# Fitting a minibinder to a charged oxidase-domain surface

The surface this binder covers is rich in arginine and lysine, spread over strands, loops and a helix, with an aromatic patch and a few glutamates alongside. It belongs to a pyridoxamine 5'-phosphate oxidase N-terminal domain-containing protein from the Terrabacteria group.

Target sequence: MELDEKYREFLHQHHAAAMITIARDGTPKAVRVGVALVDGRLWSSGTVGRVRTKRLRRDPRCTLFVFDQGYSFLTIESTVTVLDGPDAAHQNLELFRVMQHRPAGRLNWYGEELDEDAFLARMADEQRLIYEFAPTNAYGSF

The 74-residue minibinder meets it mainly through its second and third helices, the loop between them and its C-terminal tail.

Starting design: HDDDEDREEAEEEARELIEKLRELVEEYRSGKGDPETMREIQRLMRELVDLLDDHDLLDDFDVDEIESILDYYP

The predicted pose of the binder on its target:
């Protein structure tokens, strides 16, 4: 489904989210993450070595709860495609440029300021991937 | 090893990895870590998750806290 314009506007302003995946026994598991729209696609970052990555490969259902510092929120029910191909490092670069509001230049990575080549090397070294969320339902109050 | 013994050994190893991860994460959060600290955290996290997956333990250990700390992006 395509997200309503008001939801896209909220996602441009707010990146903090709970990412809820489903354990084998049906228990919802929440991880606090960052999300952003990148060329209209809703993305978050992970690595091959995350439990939520393993969960999503088995059960792609995922709910995002995006929030601000006040009372505004946007819930997005979705299915996830794990983007772990040869473009994953560059896709992470695009995501973090959006989330850090740095369309060019150096990026912060856990307190280090990295130029683009160093950032891409770090993404590859960490085996970074992208979770791409395909919305199936959305609702919020903002 | 039979399945029960392998699982018990994996659980013990997982607890050791989690303890080490918590120590390194605390070092990172306190500002005393260097760039190698975060690289070691990522390496041990992958090792832990592979271990848990190999023994069907992914949901038996509470690692989502660590993922929340690591994947909360500035």
């Amino acid at each position: 489904m395509e997200l309503d314009e008001k939801y896209r506007e909220f996602l441009h302003q707010h990146h903090a989210a709970a990412m809820i995946t489903i354990a084998r026994d049906g228990t919802p598991k929440a991880v606090r993450v960052g999300v952003a729209l990148v060329d209209g696609r809703l993305w978050s970052s992970g690595t091959v070595g995350r439990v939520r990555t393993k969960r999503l490969r088995r059960d792609p259902r995922c709910t995002l709860f995006v929030f601000d510092q006040g009372y505004s929120f946007l819930t997005i029910e979705s299915t996830v495609t794990v983007l772990d191909g040869p473009d994953a490092a560059h896709q992470n670069l695009e995501l973090f440029r959006v989330m850090q509001h740095r369309p060019a230049g150096r990026l912060n990575w856990y307190g280090e300021e990295l130029d683009e080549d160093a950032f891409l090397a770090r993404m590859a070294d960490e085996q970074r991937l992208i979770y791409e969320f395909a919305p199936t339902n959305a609702y919020g109050s903002f | 090893h039979d399945d029960d013994e392998d699982r018990e050994e994996a659980e013990e190893e997982a607890r050791e990895l989690i303890e080490k991860l918590r120590e390194l994460v605390e070092e990172y959060r306190s500002g005393k870590g260097d760039p190698e600290t975060m690289r070691e955290i990522q390496r041990l996290m992958r090792e832990l998750v592979d271990l848990l997956d190999d023994h069907d333990l992914l949901d038996d250990f509470d690692v989502d806290e660590i993922e929340s700390i690591l994947d909360y992006y500035p």

The structures and effects described here are predictions from a model, and none has been checked by experiment. Each step makes swaps in the baseline, the best design so far, and is compared with it.

## D53E/D71E

What happens when D53E/D71E lengthens an aspartate in each of the binder's second and third helices?

The modelled interaction gets much weaker. Binder E53 keeps the salt bridge to target K54. Binder D71, however, bridges target R50, R52 and R128, and E71 loses R128. Charge is unchanged, so geometry may be the problem, though neither swap is tested alone. The starting design remains the baseline.

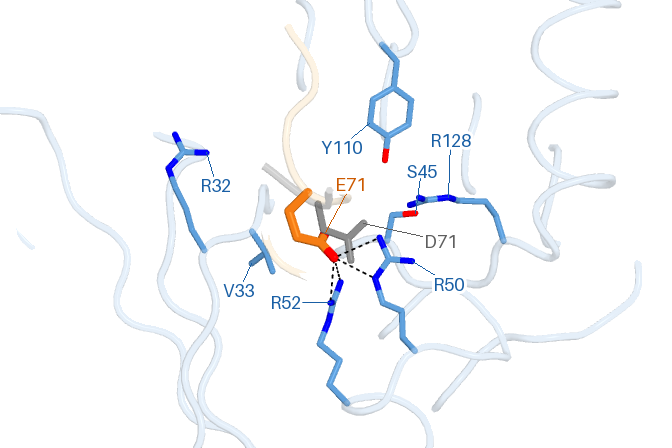
D71E near target R50, R52 and R128, with the old side chain gray, the new one orange and target residues blue. Each close-up shows one of several predicted models, with close polar atoms joined by dashes; only those that persist from model to model count as bonds in the text.

## D53E/D64E

What if the second lengthening falls earlier in the third helix, as D53E/D64E?

This time the modelled interaction gets stronger. Binder E53 again pairs with target K54. Like the aspartate it replaces, binder E64 touches target V31 and bridges R55, but it also lies against target K29 and A30. Elsewhere, binder D62 gains a salt bridge to target K29, while binder D50 loses its bridge to target K54. The extra reach at position 64 plausibly helps, and both swaps enter the baseline.

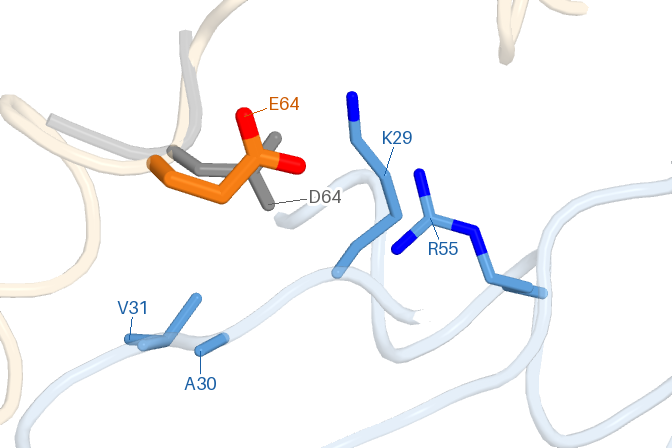
D64E beside target K29, A30, V31 and R55.

## Q42I/D71L

Can hydrophobic side chains stand in for two polar helix residues, with Q42I/D71L?

The modelled interaction becomes far weaker, and the binder cannot be placed reliably. In the baseline, binder Q42 hydrogen-bonds to target R50, Y110 and E126, while binder D71 pairs with three arginines. Neither new side chain can make such bonds, which probably explains the loss.

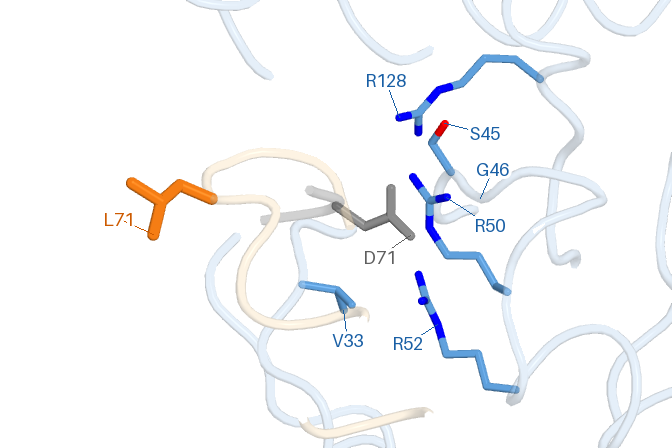
D71L, laid onto the baseline pose, near target R50, R52 and R128.

## M38Q/Y72F

How does M38Q/Y72F fare, adding an amide to the second helix and removing a hydroxyl from the tail?

It weakens the modelled interaction. Binder Q38 keeps methionine's contact with target Y110 and adds a hydrogen bond to target E126. Binder F72 still rests on target R32 and V33 and reaches A16, but its backbone bond to target G34 is gone. Either swap could be responsible, and a new hydrogen bond evidently guarantees no gain.

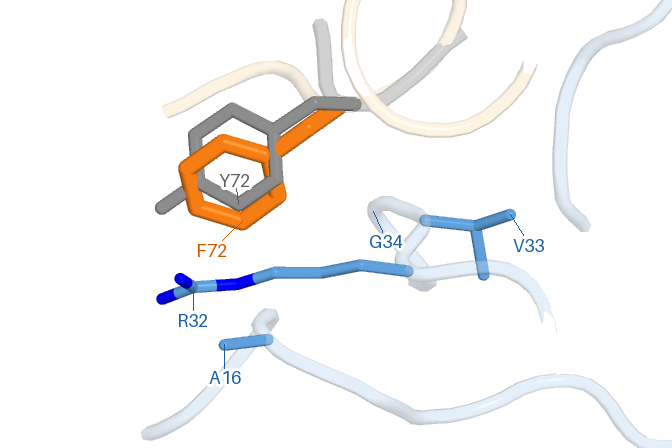
Y72F with target A16, R32, V33 and G34.

## D59W/E67W

What comes of D59W/E67W, which puts tryptophans in the connecting loop and third helix?

The result is a much weaker modelled interaction, with no dependable arrangement of the complex. Binder D59 normally bridges target R55 and R58, binder E67 bridges target R52, and both hydrogen-bond to the target's backbone. Tryptophan removes the charge and adds bulk, either of which could disrupt this fit.

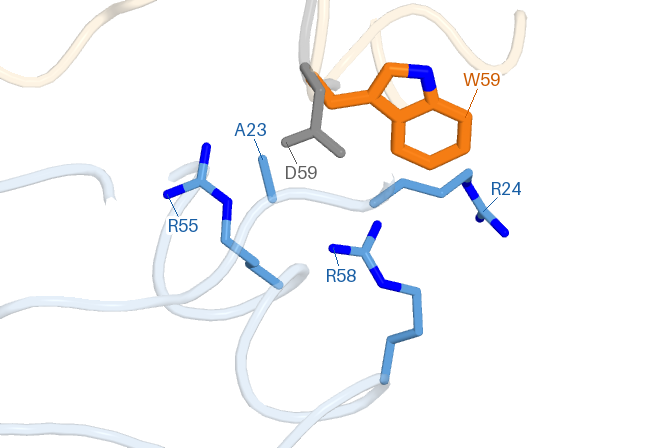
D59W, superimposed on the baseline pose, with target A23, R24, R55 and R58.

## E53D/D71M

Suppose E53D/D71M restores one aspartate and trades another for flexible methionine: what follows?

The modelled interaction weakens sharply. Binder D53 retains the bridge to target K54, whereas binder M71 loses all three arginine bridges and only grazes target R50 and Y110. The missing carboxylate at position 71 is the likelier cause.

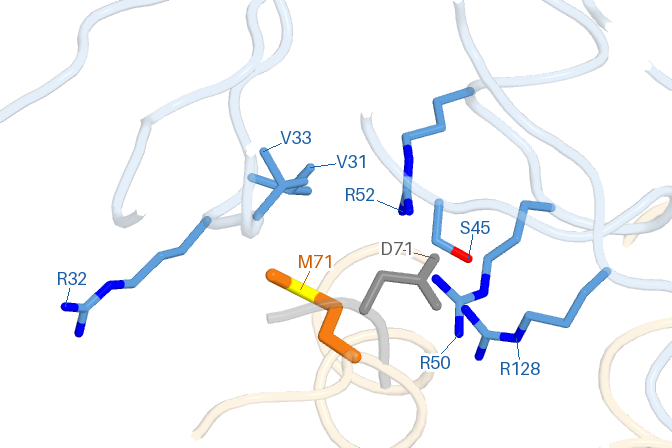
D71M among target residues including R50, R52 and R128.

## E64H/D71F

Do rings suit the third helix, as in E64H/D71F?

Here the modelled interaction is far weaker, and the binder's position is uncertain. The swaps remove the acids that pair with target R55 and with target R50, R52 and R128. Rings can stack against arginine, but that seems a poor substitute for these salt bridges.

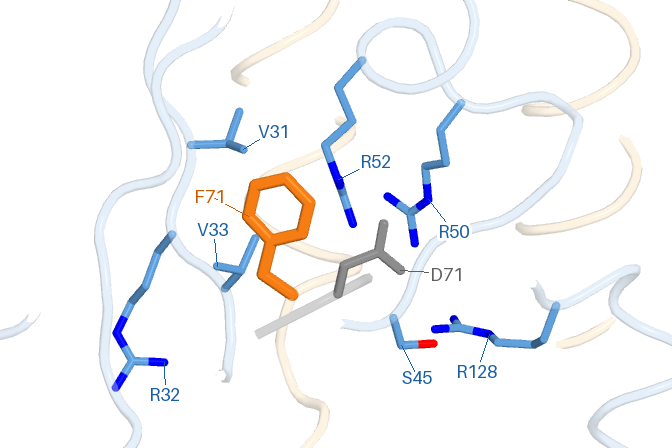
D71F near target V33, R50, R52 and R128.

## L52Y/P74L

What does L52Y/P74L do, enlarging a second-helix residue and the binder's last residue?

It makes the modelled interaction much weaker. Binder L52 only brushes target V51, and Y52 finds no consistent partner. Binder L74 covers target F96, W109 and Y110 just as proline does. These local contacts explain little, although binder Q42 loses its hydrogen bonds to target R50 and Y110, suggesting a wider shift.

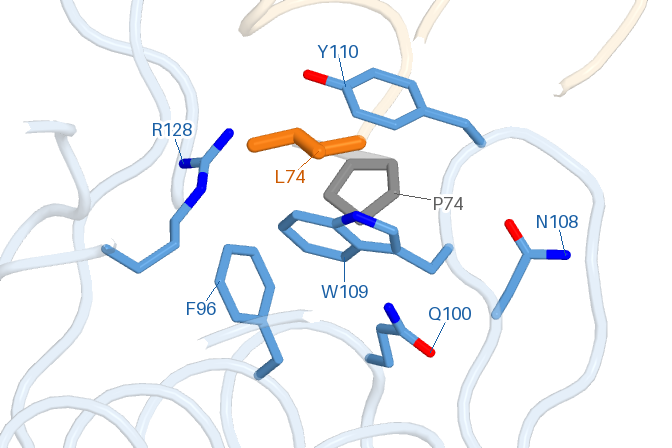
P74L beside target F96, W109 and Y110.

## L58E/S68Q

With L58E/S68Q, the connecting loop gains an acid and the third helix an amide. Which way does that go?

Toward a far weaker modelled interaction. Binder L58 sits against target V51 and K54, while E58 makes only glancing contact with target R24 and V51. Binder Q68 keeps serine's hydrogen bond to the backbone of target R32 but loses the packing there. Even on a positive surface, an extra acid may not repay lost hydrophobic contact.

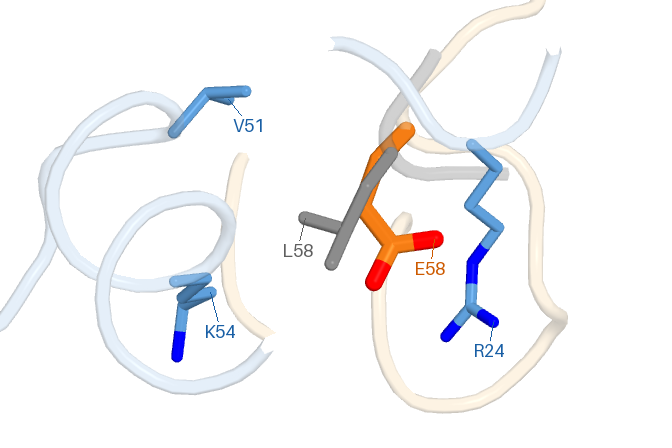
L58E with target R24, V51 and K54.

## S68A/P74Q

What if S68A/P74Q removes a hydroxyl from the third helix and makes the tail's tip polar?

The modelled interaction loses a great deal of strength. Binder A68 cannot make serine's side-chain hydrogen bond and loses steady contact with target R32. Binder Q74 keeps target W109 and Y110 but gives up F96. Both losses may contribute, as may the loss of binder Q42's bonds to target R50 and Y110.

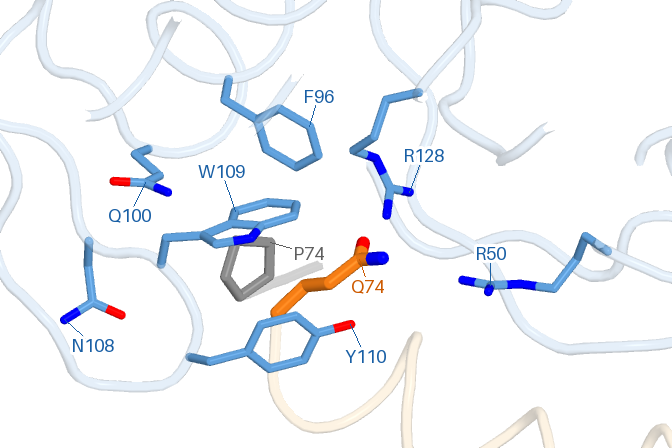
P74Q near target F96, W109, Y110 and R128.

## L58F/E67Y

How do the connecting loop and third helix take the aromatic pair L58F/E67Y?

The modelled interaction is much weaker, and no trustworthy placement emerges. In the baseline, binder L58 leans on target V51, while binder E67 hydrogen-bonds to that valine's backbone and bridges target R52. Tyrosine forfeits the charge, and two rings may crowd this spot.

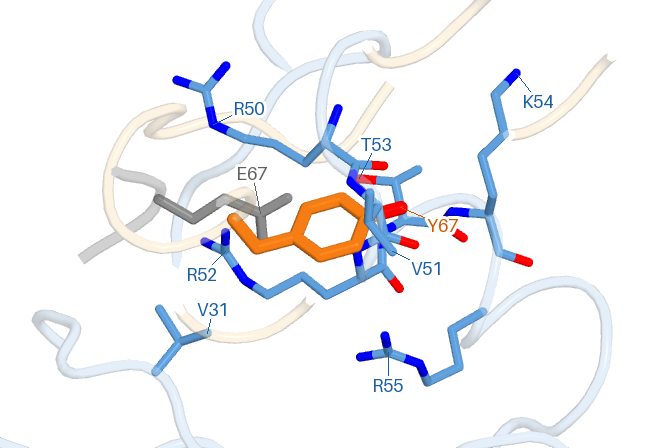
E67Y, overlaid on the baseline pose, near target V31, R50, V51 and R52.

## D62R/D71L

What is the effect of D62R/D71L, reversing a loop charge and removing one from the third helix?

A large drop in modelled interaction strength follows, leaving the binder's placement unresolved. Arginine at binder position 62 would face a like charge in target K29, the aspartate's partner. Leucine at 71 again offers the target's arginines no countercharge. Both changes probably hurt.

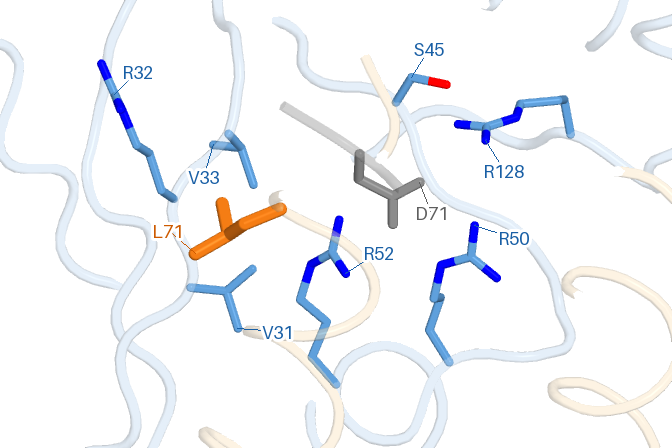
D71L, set onto the baseline pose, with target R50, R52 and R128.

## P35A/Q42N

And if P35A/Q42N puts two smaller residues in the second helix?

The modelled interaction grows stronger. Binder A35 touches target E112, where the baseline's proline has no steady contact, and binder R39 gains a salt bridge to that glutamate. Binder N42 keeps the hydrogen bonds to target R50 and Y110 while letting go of E126. The helix may seat better, even though binder E64 loses its bridge to target R55. Neither swap can take sole credit, and both join D53E/D64E in the baseline.

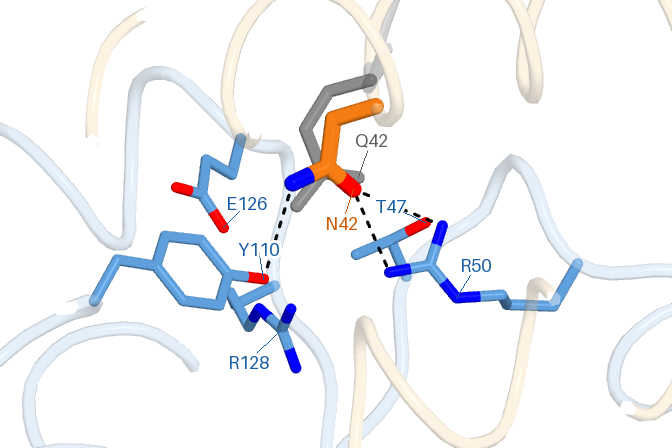
Q42N with target R50, Y110 and E126.

## N42Q/M45D

What happens when N42Q/M45D restores glutamine and places an acid one helical turn away?

The modelled interaction gets far weaker. Binder Q42 bonds to target E126 in place of R50 and Y110. Binder M45 only skims target G49, R50 and V51, and D45 skims R50 without forming a salt bridge. Binder V49 also loses contact with target G49 and R50, so this stretch of helix may sit less closely.

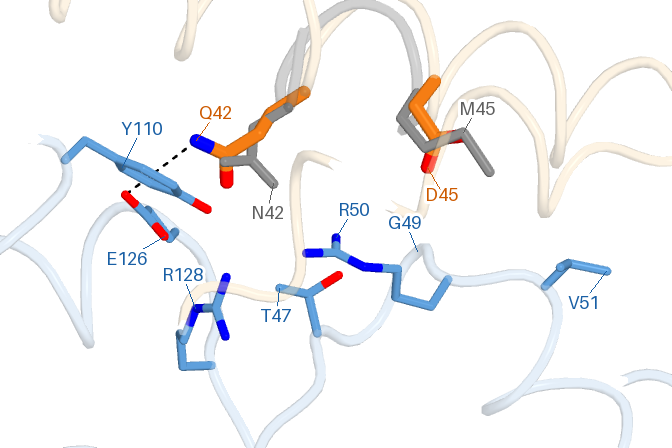
N42Q/M45D near target G49, R50, V51, Y110 and E126.

## N42Q/F61I

How does that glutamine do alongside a loop swap, in N42Q/F61I?

Again the modelled interaction weakens greatly. Binder Q42 loses asparagine's hydrogen bonds and scarcely reaches target Y110 and E126. Neither F61 nor I61 in the binder has a steady target contact, so any effect there is probably indirect, perhaps through the loop's shape.

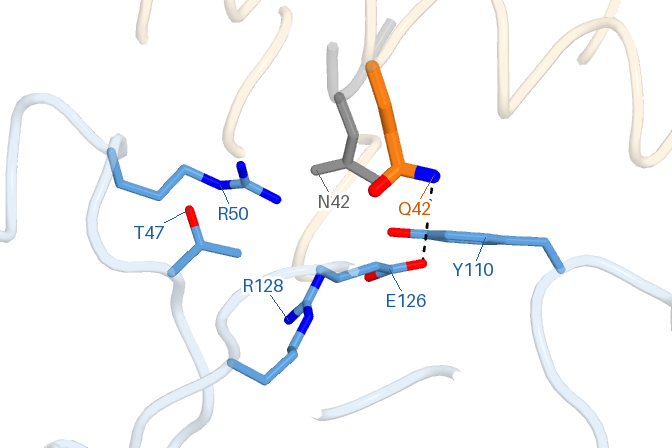
N42Q beside target R50, Y110 and E126.

## N42Q/P74Q

What about N42Q/P74Q, with glutamine in both the second helix and the tail?

The modelled interaction comes out weaker. Binder Q42 bonds to target R50 but no longer to Y110. Binder P74 now only brushes target M99, whereas Q74 lies against target F96, W109 and Y110 and hydrogen-bonds to R128. Yet binder D71 loses its bridge to target R50, and the losses may outweigh the tail's gains. The baseline stands.

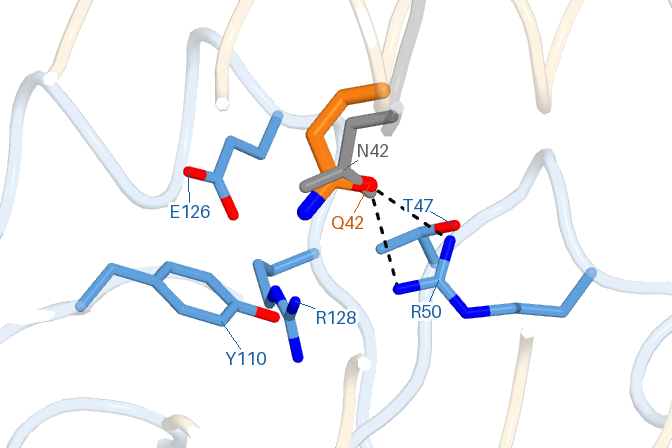
N42Q with target R50, Y110, E126 and R128.

## What this target wants from a binder

The best design carries P35A/Q42N/D53E/D64E. Its modelled interaction is much stronger than the starting design's, and its interface is predicted with confidence.

Final design: HDDDEDREEAEEEARELIEKLRELVEEYRSGKGDAETMREINRLMRELVDLLEDHDLLDDFDVEEIESILDYYP

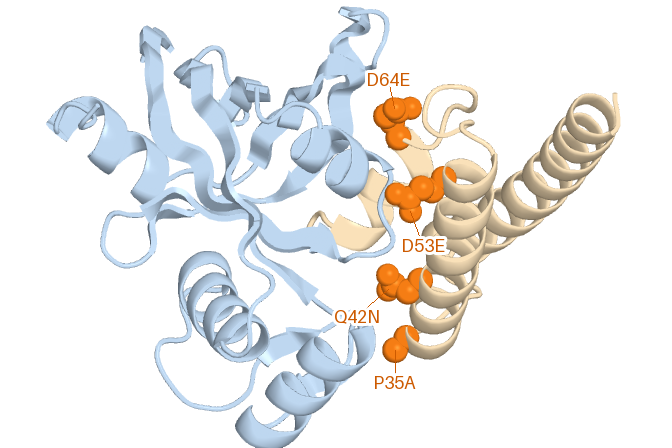
The final complex, with the target pale blue, the binder pale orange and the P35A/Q42N/D53E/D64E side chains as orange spheres.

The predictions favor well-placed acids on the binder: aspartate at 71 for target R50, R52 and R128, aspartate at 59 for R55 and R58, and glutamate at 67 for R52. Binder D62 and E64 pair with target K29, and binder E53 with target K54. Every variant that replaces D71 is predicted to interact far more weakly, even with glutamate, though each carries a second swap.

Around these acids, the predictions favor small polar side chains: binder N42, together with A35, on the side facing target R50, Y110 and E112, and binder S68 against the backbone of target R32. Binder V49 and L58 supply hydrophobic contact with target V51, and the tail's Y73 covers the target's aromatic patch, although positions 49 and 73 are never varied.

They disfavor hydrophobic or aromatic replacements for the paired acids, a positive charge facing target K29, and extra acids that find no salt bridge. Binder positions with little target contact, such as 45, 52 and 61, should not be assumed free to change.